# Fitting a nanobody to an ABM domain-containing protein

A proline set within a helix is the most distinctive residue of this site on the target, an ABM domain-containing protein from Pseudomonadota. Its ring offers a small nonpolar surface among glutamines and charged side chains.

Target sequence: MTLKLIAEDFIQPEHLNAVLPLYQELVEKTRSESGCIAYDLYHDHKQKGHFVFIEEWMSREALDLHVQSEHFQRLVPLIDQYQIQAGRFTHLHRFEVLLSNKE

Starting nanobody sequence: QLQLVESGGGLVQAGGSLRLSCTASGSTYMMGWFRQGPGKEREFVAYINTKNGTAYYADSVKGRFTISRDNAKNTLYLQMNSLKSEDTAVYYCAARDFDNYRFTVWGKGTRVTVSS

Computed backbone of the complex, before any changes:
């Protein structure tokens, strides 16, 4: 059963130039992981420095390997130094589909 | 809610050593240390994977600082050796927790002053 996640970061707007290359490498290397189904980064049009990851992983074990990976362990602390506040994430697999545009 | 309590800061002469501690109130998958010197931005110091013990260090502290963890006590340590005046900062413990759907949590900080 796949895991779906939303993860949010809140980056100091004055440091976007420093953080964006870190995000770029994180996304690129994460998408190369065999257990990664989707890993997309969005920037909030209304709130400079608010970033949202929408992620899908093949399993909990795939997510565990991701958080243990060299790129995660190296890049995430470097990004964290620019956070305004604690980030957050939500495990979407806790929620059942109520309404969908398919069957 | 995950809480982090730091201790072990103080005044120390250059070339000296100091050990910082951070006790976490719950499960973590990563813990680490950041610091903010006078008039400087916060910078990464060290992180440890709490599952397998793999550690990562900023270049400025490699060879001088050692991060470690006592799993039984849920306590993170930073052993700081060969301290320099540029190591003067407030040191913050940080942790990430997947199991409670929590964010990166920051401690209140502990001050380290390195005198010449």
């Amino acid at each position: 059963m796949t895991l779906k996640l939303i993860a949010e970061d809140f980056i100091q707007p004055e440091h976007l130039n420093a953080v964006l290359p870190l995000y770029q490498e994180l996304v690129e290397k994460t998408r190369s992981e065999s257990g990664c189904i989707a890993y997309d980064l969005y920037h909030d049009h209304k709130q400079k420095g608010h970033f949202v990851f929408i992620e899908e992983w093949m399993s909990r074990e795939a997510l565990d390997l991701h958080v243990q990976s060299e790129h995660f362990q190296r890049l995430v602390p470097l990004i964290d130094q620019y956070q305004i506040q604690a980030g957050r994430f939500t495990h979407l697999h806790r929620f059942e589909v109520l309404l969908s545009n398919k069957e | 809610q995950l809480q982090l309590v730091e201790s072990g800061g103080g005044l120390v002469q250059a070339g000296g050593s100091l050990r910082l501690s951070c006790t976490a109130s719950g499960s973590t998958y990563m813990m680490g240390w950041f610091r903010q010197g006078p008039g400087k931005e916060r910078e990464f110091v060290a992180y440890i994977n709490t599952k397998n013990g793999t550690a990562y260090y900023a270049d400025s502290v490699k060879g001088r600082f050692t991060i470690s963890r006592d799993n039984a006590k849920n306590t993170l340590y930073l052993q700081m050796n060969s301290l320099k005046s540029e190591d003067t900062a407030v040191y913050y413990c940080a942790a990430r927790d997947f199991d409670n759907y929590r964010f990166t949590v920051w401690g209140k900080g502990t001050r380290v002053t390195v005198s010449s």

All structures and binding outcomes here were predicted from modelled interfaces, not measured. Residues are numbered sequentially along each chain, without an antibody numbering scheme, and every mutation was made in the binder.

At the start, binder Met30, Phe34, Phe44 and Tyr47 surrounded that proline, target Pro77. Binder Arg96 and Asp99 formed salt bridges with target Asp80 and Arg60, respectively. Each new design was made from the best design so far and compared with it.

## Design 1: p.Tyr101His

Binder Tyr101, which lay against target Arg94, became histidine. The predicted effect was neutral, and the starting design was retained. His101 only grazed target Phe89, while binder Asn49 gained a hydrogen bond to target Gln68 and binder Phe98 reached target Arg60. These gains may have offset the lost packing.

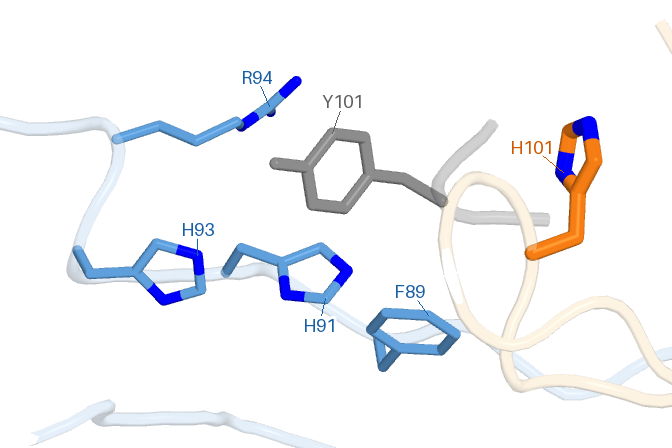
The p.Tyr101His site near target Phe89 and Arg94, with the old side chain gray, the new one orange and target residues blue. Dashes in these pictures mark polar contacts in a single prediction; only those that persist from model to model count as bonds in the text.

## Design 2: p.Tyr29Trp, p.Arg96Asn and p.Thr104His

Tryptophan replaced Tyr29, which rested on target Val67, and asparagine replaced Arg96, the partner of target Asp80. Thr104, in faint contact with target Asp80 and Ala86, became histidine. The design underperformed in silico and was dropped. It could not be placed reliably on the target. Removing the charge needed for the salt bridge may have contributed, but the three effects could not be separated.

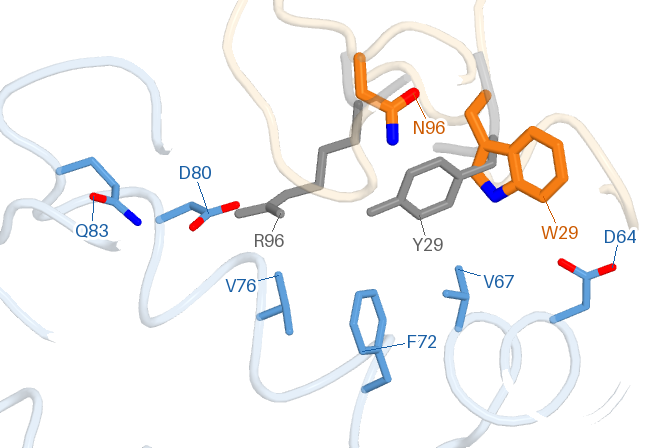
The p.Tyr29Trp and p.Arg96Asn sites with target Val67, Phe72 and Asp80.

## Design 3: p.Tyr29Trp

Here the only change was tryptophan in place of Tyr29, beside target Val67. The predicted effect was negative. Again no dependable arrangement of the complex emerged, so this mutation was harmful on its own. The larger indole may have fitted poorly where a single ring had lain.

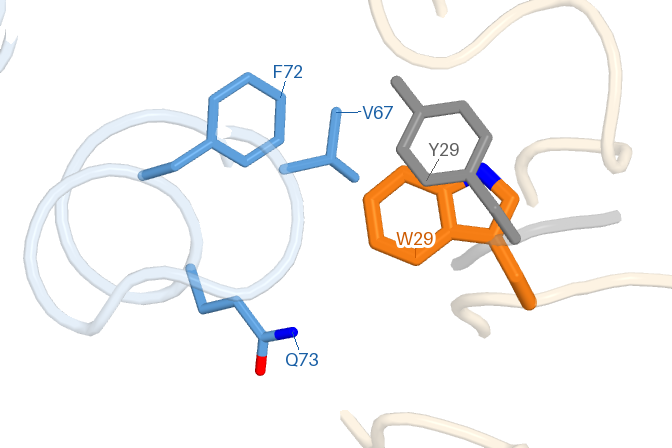
The p.Tyr29Trp site with target Val67, Phe72 and Gln73.

## Design 4: p.Tyr29Lys and p.Lys51Gly

Lysine replaced the Tyr29 ring on target Val67, and Lys51, which brushed target Gln68, became glycine. This pair underperformed the starting design in silico. The binding geometry was uncertain. A flexible, charged chain is plausibly a poor partner for valine, although glycine could also have loosened its own loop.

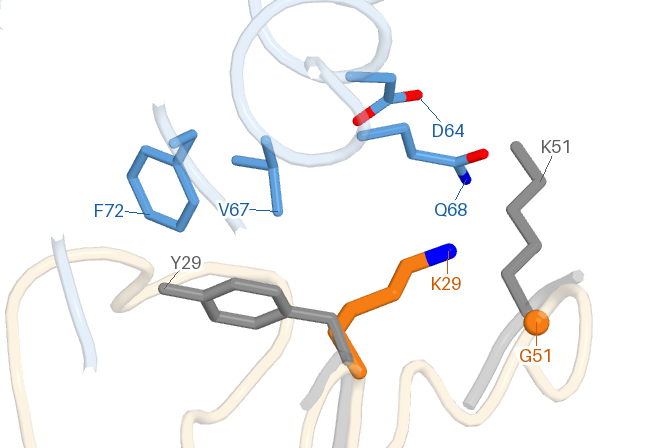
The p.Tyr29Lys and p.Lys51Gly sites with target Val67 and Gln68.

## Design 5: p.Tyr56Pro, p.Asp99Asn and p.Arg102Tyr

Tyr56, lying on target Gln73, became proline, and Asp99, paired with target Arg60, became asparagine. Tyrosine replaced Arg102, which scarcely reached target Phe89. Together the mutations had a negative predicted effect, leaving the starting design in place. The model was too uncertain to supply new contacts. Lost ring packing, lost charges and backbone strain from proline were all possible causes.

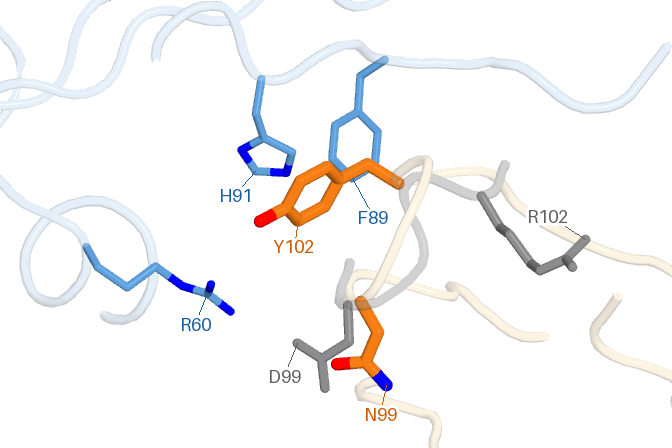
The p.Arg102Tyr and p.Asp99Asn mutations laid onto the earlier design's pose, near target Arg60, Phe89 and His91.

## Design 6: p.Phe103Tyr and p.Thr104Pro

Phe103, against target Ala86 and Gly87, became tyrosine, while Thr104, at the fringe of target Asp80 and Ala86, became proline. The result outperformed the starting design in silico, and both mutations were carried forward.

The binder shifted on the target. Tyr103 lay against target Ala7, Asp9, Gly87, Arg88 and Phe89, hydrogen bonding to the backbone of Glu8 and Asp9 and to the Asp9 side chain. Pro104 settled on target Asp80, whose backbone gained a hydrogen bond from binder Arg42. Among the losses was the salt bridge between binder Asp99 and target Arg60. Proline restricts backbone rotation and may have held the neighbouring ring against the target's strands, though this design alone could not apportion credit.

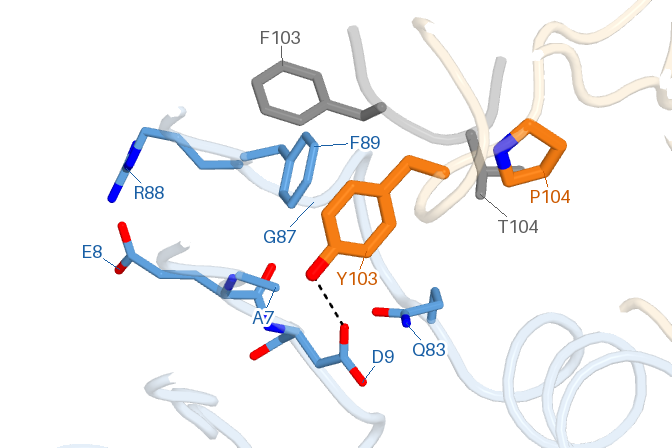
The p.Phe103Tyr and p.Thr104Pro sites with target Ala7, Asp9, Gly87 and Phe89.

## Design 7: p.Tyr47Arg

Arginine replaced Tyr47, one of the rings around target Pro77. Relative to design 6, the predicted effect was negative. Arg47 still touched target Pro77, and it also lay along target Gln73 and bonded to its backbone. The added polar contact apparently did not make up for losing a flat aromatic face beside proline.

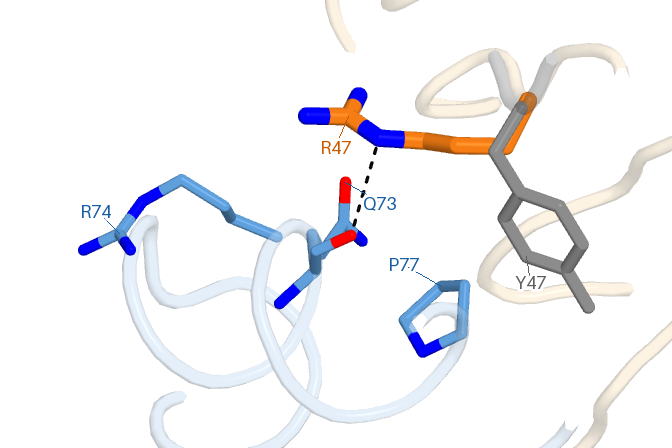
The p.Tyr47Arg site with target Gln73, Arg74 and Pro77.

## Design 8: p.Tyr29Lys and p.Tyr103Asn

Tyr29, now bonded to target Asp64 as well as touching Val67, became lysine. Tyr103, spread across the target's strands, became asparagine. The combination underperformed in silico. Lys29 found no lasting partner, and Asn103 kept only its packing against target Gly87. The loss of either ring could have accounted for the decline.

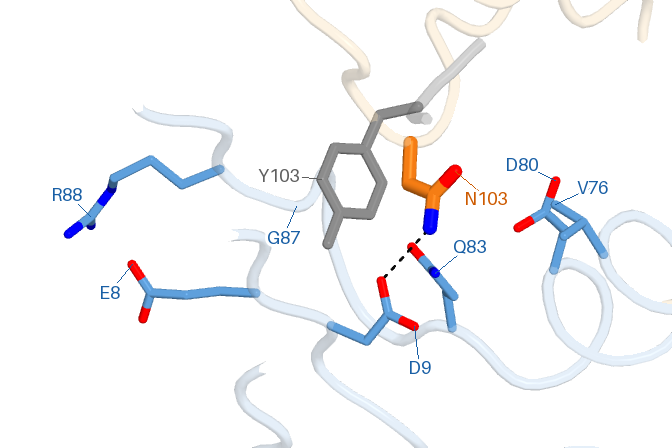
The p.Tyr103Asn site with target Glu8, Asp9, Gly87 and Arg88.

## Design 9: p.Tyr47Ile and p.Tyr103Asn

Isoleucine replaced Tyr47 on target Pro77, and asparagine again replaced Tyr103 on the strands. The predicted effect was negative. Ile47 preserved the proline contact, whereas Asn103 was confined to target Gly87, touching it and bonding to its backbone. New contacts from binder Asn49 and Lys51 to target Gln68 did not rescue the design. The smaller footprint at position 103 was a likely contributor.

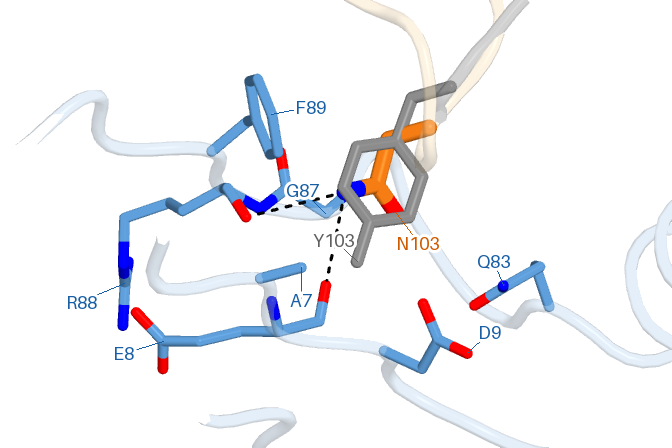
The p.Tyr103Asn site with target Ala7, Asp9, Gly87 and Phe89.

## Design 10: p.Arg96Tyr, p.Phe98Ala and p.Tyr103Ser

Arg96, paired with target Asp80, became tyrosine. Phe98, then against target Arg60 and Asp64, became alanine, and the strand-covering Tyr103 became serine. In silico, this design underperformed the best design so far. Tyr96 touched target Val76 and made a hydrogen bond to Asp80, Ala98 hardly reached target Arg60, and Ser103 engaged only target Gly87. The loss probably reflected some combination of reduced packing and the missing salt bridge.

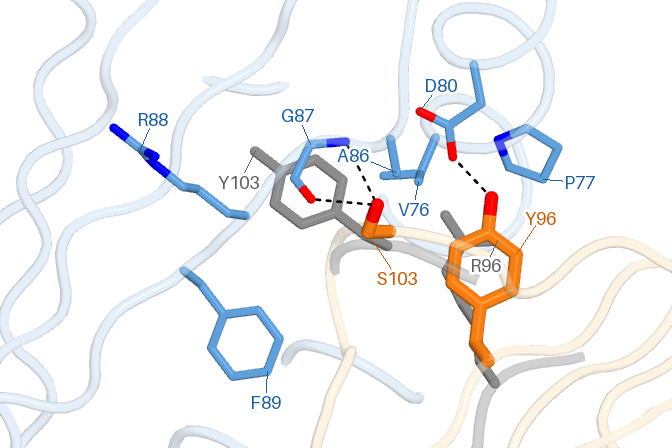
The p.Tyr103Ser and p.Arg96Tyr sites with target Val76, Asp80 and Gly87.

## Design 11: p.Arg96Val

Valine replaced Arg96, the salt bridge partner of target Asp80, with no other change. The predicted effect was strongly negative. No trustworthy placement of the binder was found. Valine has neither arginine's reach nor its charge, which suggested that the pairing with target Asp80 helped anchor the complex.

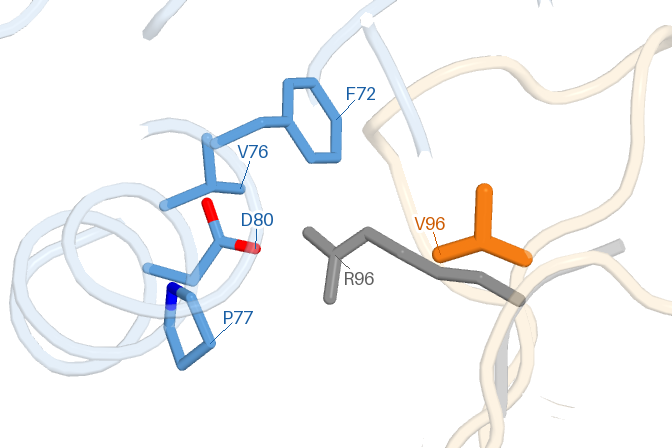
The p.Arg96Val site with target Phe72, Val76, Pro77 and Asp80.

## Design 12: p.Tyr103Phe

Returning Tyr103 to phenylalanine removed the hydroxyl from a residue that hydrogen bonded to target Glu8 and Asp9. Performance in silico was essentially unchanged, and tyrosine was kept. Phe103 still covered target Glu8, Asp9, Gly87, Arg88 and Phe89. The ring therefore seemed more important than the hydrogen bonds. Because this design differed from the start only by Pro104, it also pointed to proline as the main source of the gain in design 6.

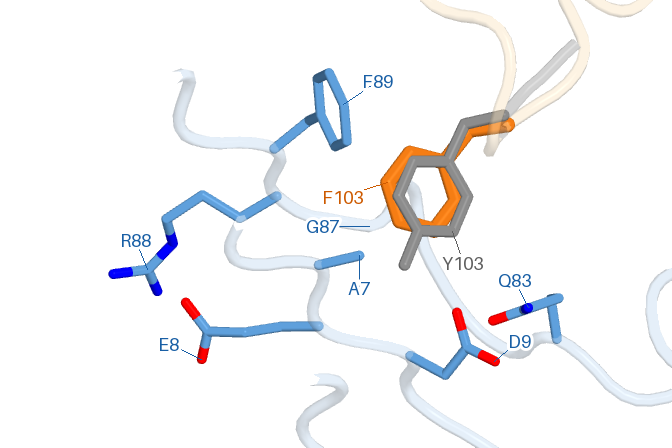
The p.Tyr103Phe site with target Glu8, Asp9, Arg88 and Phe89.

## Design 13: p.Met30Gln

Met30, in contact with target Gln73 and Pro77, became glutamine. The predicted effect was positive, making this the best design so far. Gln30 left the proline but stayed against target Gln73, hydrogen bonding to both its side chain and its backbone. An amide can donate and accept hydrogen bonds, so it probably suited this polar neighbour better than methionine did. Contacts also shifted elsewhere: binder Tyr29 reached target Phe72, and binder Tyr101 moved from there to target Glu55 and His66.

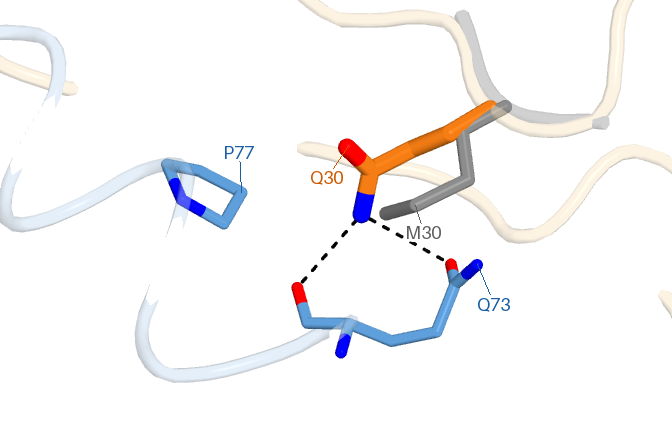
The p.Met30Gln site with target Gln73 and Pro77.

## Design 14: p.Tyr47Phe, p.Thr50Val and p.Phe98Tyr

Tyr47, on target Pro77, became phenylalanine, and Thr50, which had no persistent target contact, became valine. Phe98, now against target Asp64 and Val67, became tyrosine. This design outperformed design 13 in silico by a wide margin, and all three mutations were carried forward.

Phe47 stayed on the proline, and Val50 remained without a steady partner. Tyr98 kept its packing and added a hydrogen bond to target Gln68. That bond was the most visible explanation, but a less polar ring at position 47 or an internal effect of Val50 could also have helped.

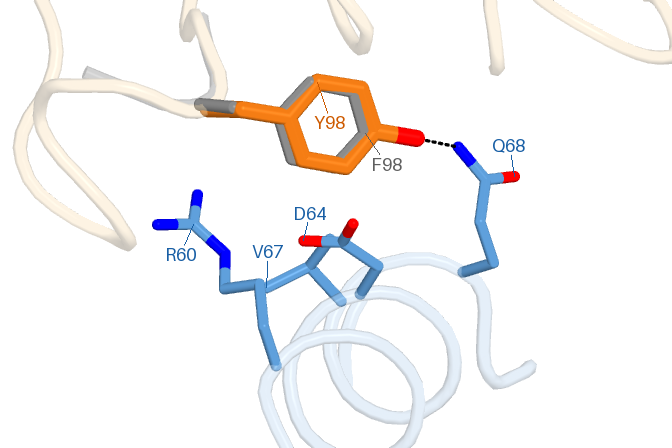
The p.Phe98Tyr site with target Asp64, Val67 and Gln68.

## Design 15: p.Tyr29Phe and p.Phe47Tyr

Tyr29, against target Val67 and Phe72, lost its hydroxyl, while Phe47, on target Pro77, regained one. Compared with design 14, the predicted effect was negative. Both rings kept their partners, although binder Tyr101 and Arg102 exchanged some of theirs. The contacts did not clearly explain the decline or show which mutation caused it.

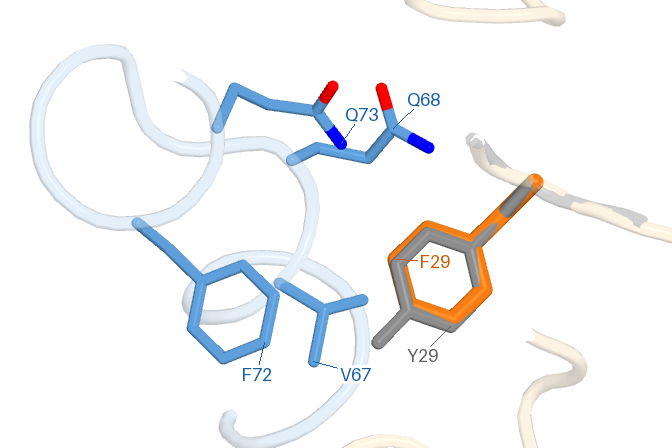
The p.Tyr29Phe site with target Val67 and Phe72.

## Design 16: p.Gln30Met and p.Tyr98Phe

Gln30, bonded to target Gln73, reverted to methionine, and Tyr98, bonded to target Gln68, reverted to phenylalanine. The design underperformed badly in silico. Met30 touched target Gln73 and Pro77 without hydrogen bonding, and Phe98 had no stable hold on the target. This supported the joint value of the bonds to the target's glutamines, without revealing each position's share.

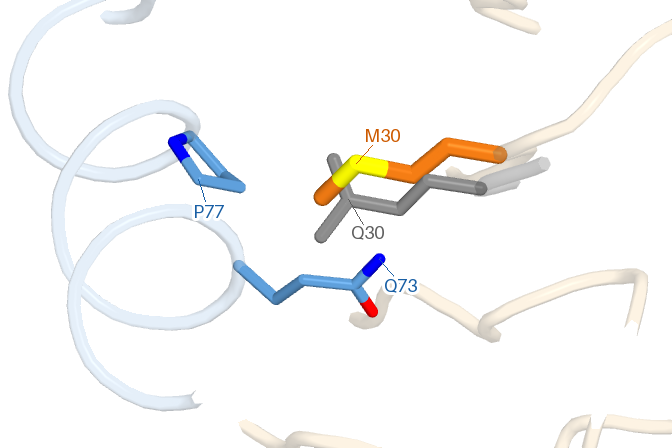
The p.Gln30Met site with target Gln73 and Pro77.

## Design 17: p.Tyr29Ile and p.Phe47Tyr

Isoleucine replaced Tyr29 against target Val67 and Phe72, and tyrosine replaced Phe47 on target Pro77. The pair had a negative predicted effect. Ile29 made only glancing contacts, and binder Tyr98 lost its hold on target Val67 and Gln68. Tyr47 kept the proline and added bonds to the backbone of target Gln73 and Arg74. The losses around target Val67 may have outweighed those additions.

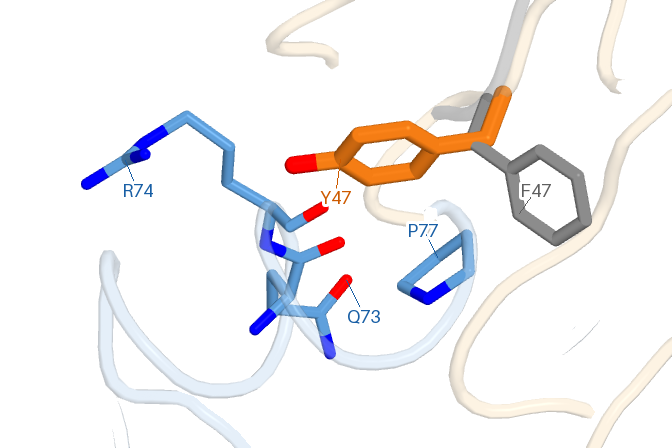
The p.Phe47Tyr site with target Gln73, Arg74 and Pro77.

## Design 18: p.Lys51Ser

Lys51, resting against target Gln68, was shortened to serine. The predicted effect was negligible, and lysine stayed. Ser51 hydrogen bonded to the same glutamine, apparently an even trade for the packing of the longer chain.

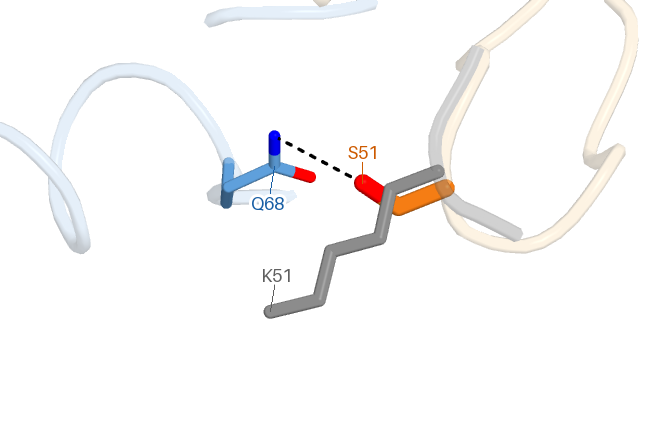
The p.Lys51Ser site with target Gln68.

## Design 19: p.Arg96Phe and p.Tyr103Gln

Arg96, which touched target Val76 and paired with Asp80, became phenylalanine. Tyr103, lying across the strands and bonded to target Glu8 and Asp9, became glutamine. The design greatly underperformed in silico. Its position on the target was unresolved, but the result agreed with earlier losses when the arginine or the ring was removed.

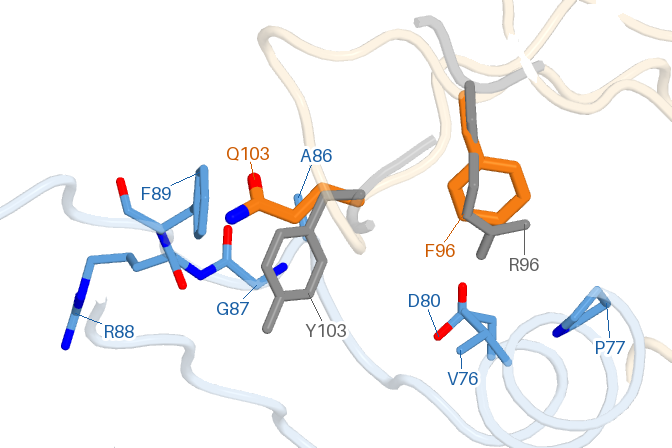
The p.Tyr103Gln and p.Arg96Phe sites with target Val76, Asp80, Gly87 and Phe89.

## The combined mutations

Design 14 was the best overall, carrying p.Met30Gln, p.Tyr47Phe, p.Thr50Val, p.Phe98Tyr, p.Phe103Tyr and p.Thr104Pro. It far outperformed the starting nanobody in silico, and its interface was predicted with confidence.

Final sequence: QLQLVESGGGLVQAGGSLRLSCTASGSTYQMGWFRQGPGKEREFVAFINVKNGTAYYADSVKGRFTISRDNAKNTLYLQMNSLKSEDTAVYYCAARDYDNYRYPVWGKGTRVTVSS

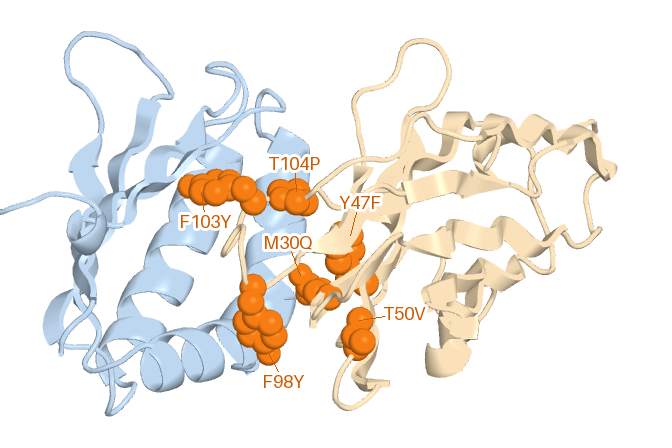
The whole final complex, with the target pale blue, the binder pale orange and the side chains that differ from the start as orange spheres.

## What this target wants from a binder

The predictions favored aromatic packing on the target's helices, with binder Phe34, Phe44 and Phe47 around target Pro77 and binder Tyr29 against target Val67 and Phe72. Beside these patches they favored matched polar partners: arginine at binder position 96 for target Asp80, glutamine at 30 for target Gln73, and tyrosine at 98 for target Gln68. The evidence for Phe47 and Tyr98 came only from combined mutations, and Phe34 and Phe44 were never varied.

On the target's strands, the models preferred a ring at binder position 103, either tyrosine or phenylalanine, followed by proline at 104. Binder position 51 accepted lysine or serine.

The predictions argued against replacing binder Arg96 with a neutral residue, putting a nonaromatic polar side chain at 103, or introducing arginine at 47. Every design that replaced binder Tyr29 also fared worse, although only tryptophan was tested alone. New hydrogen bonds were generally favored only when the aromatic packing around them was preserved.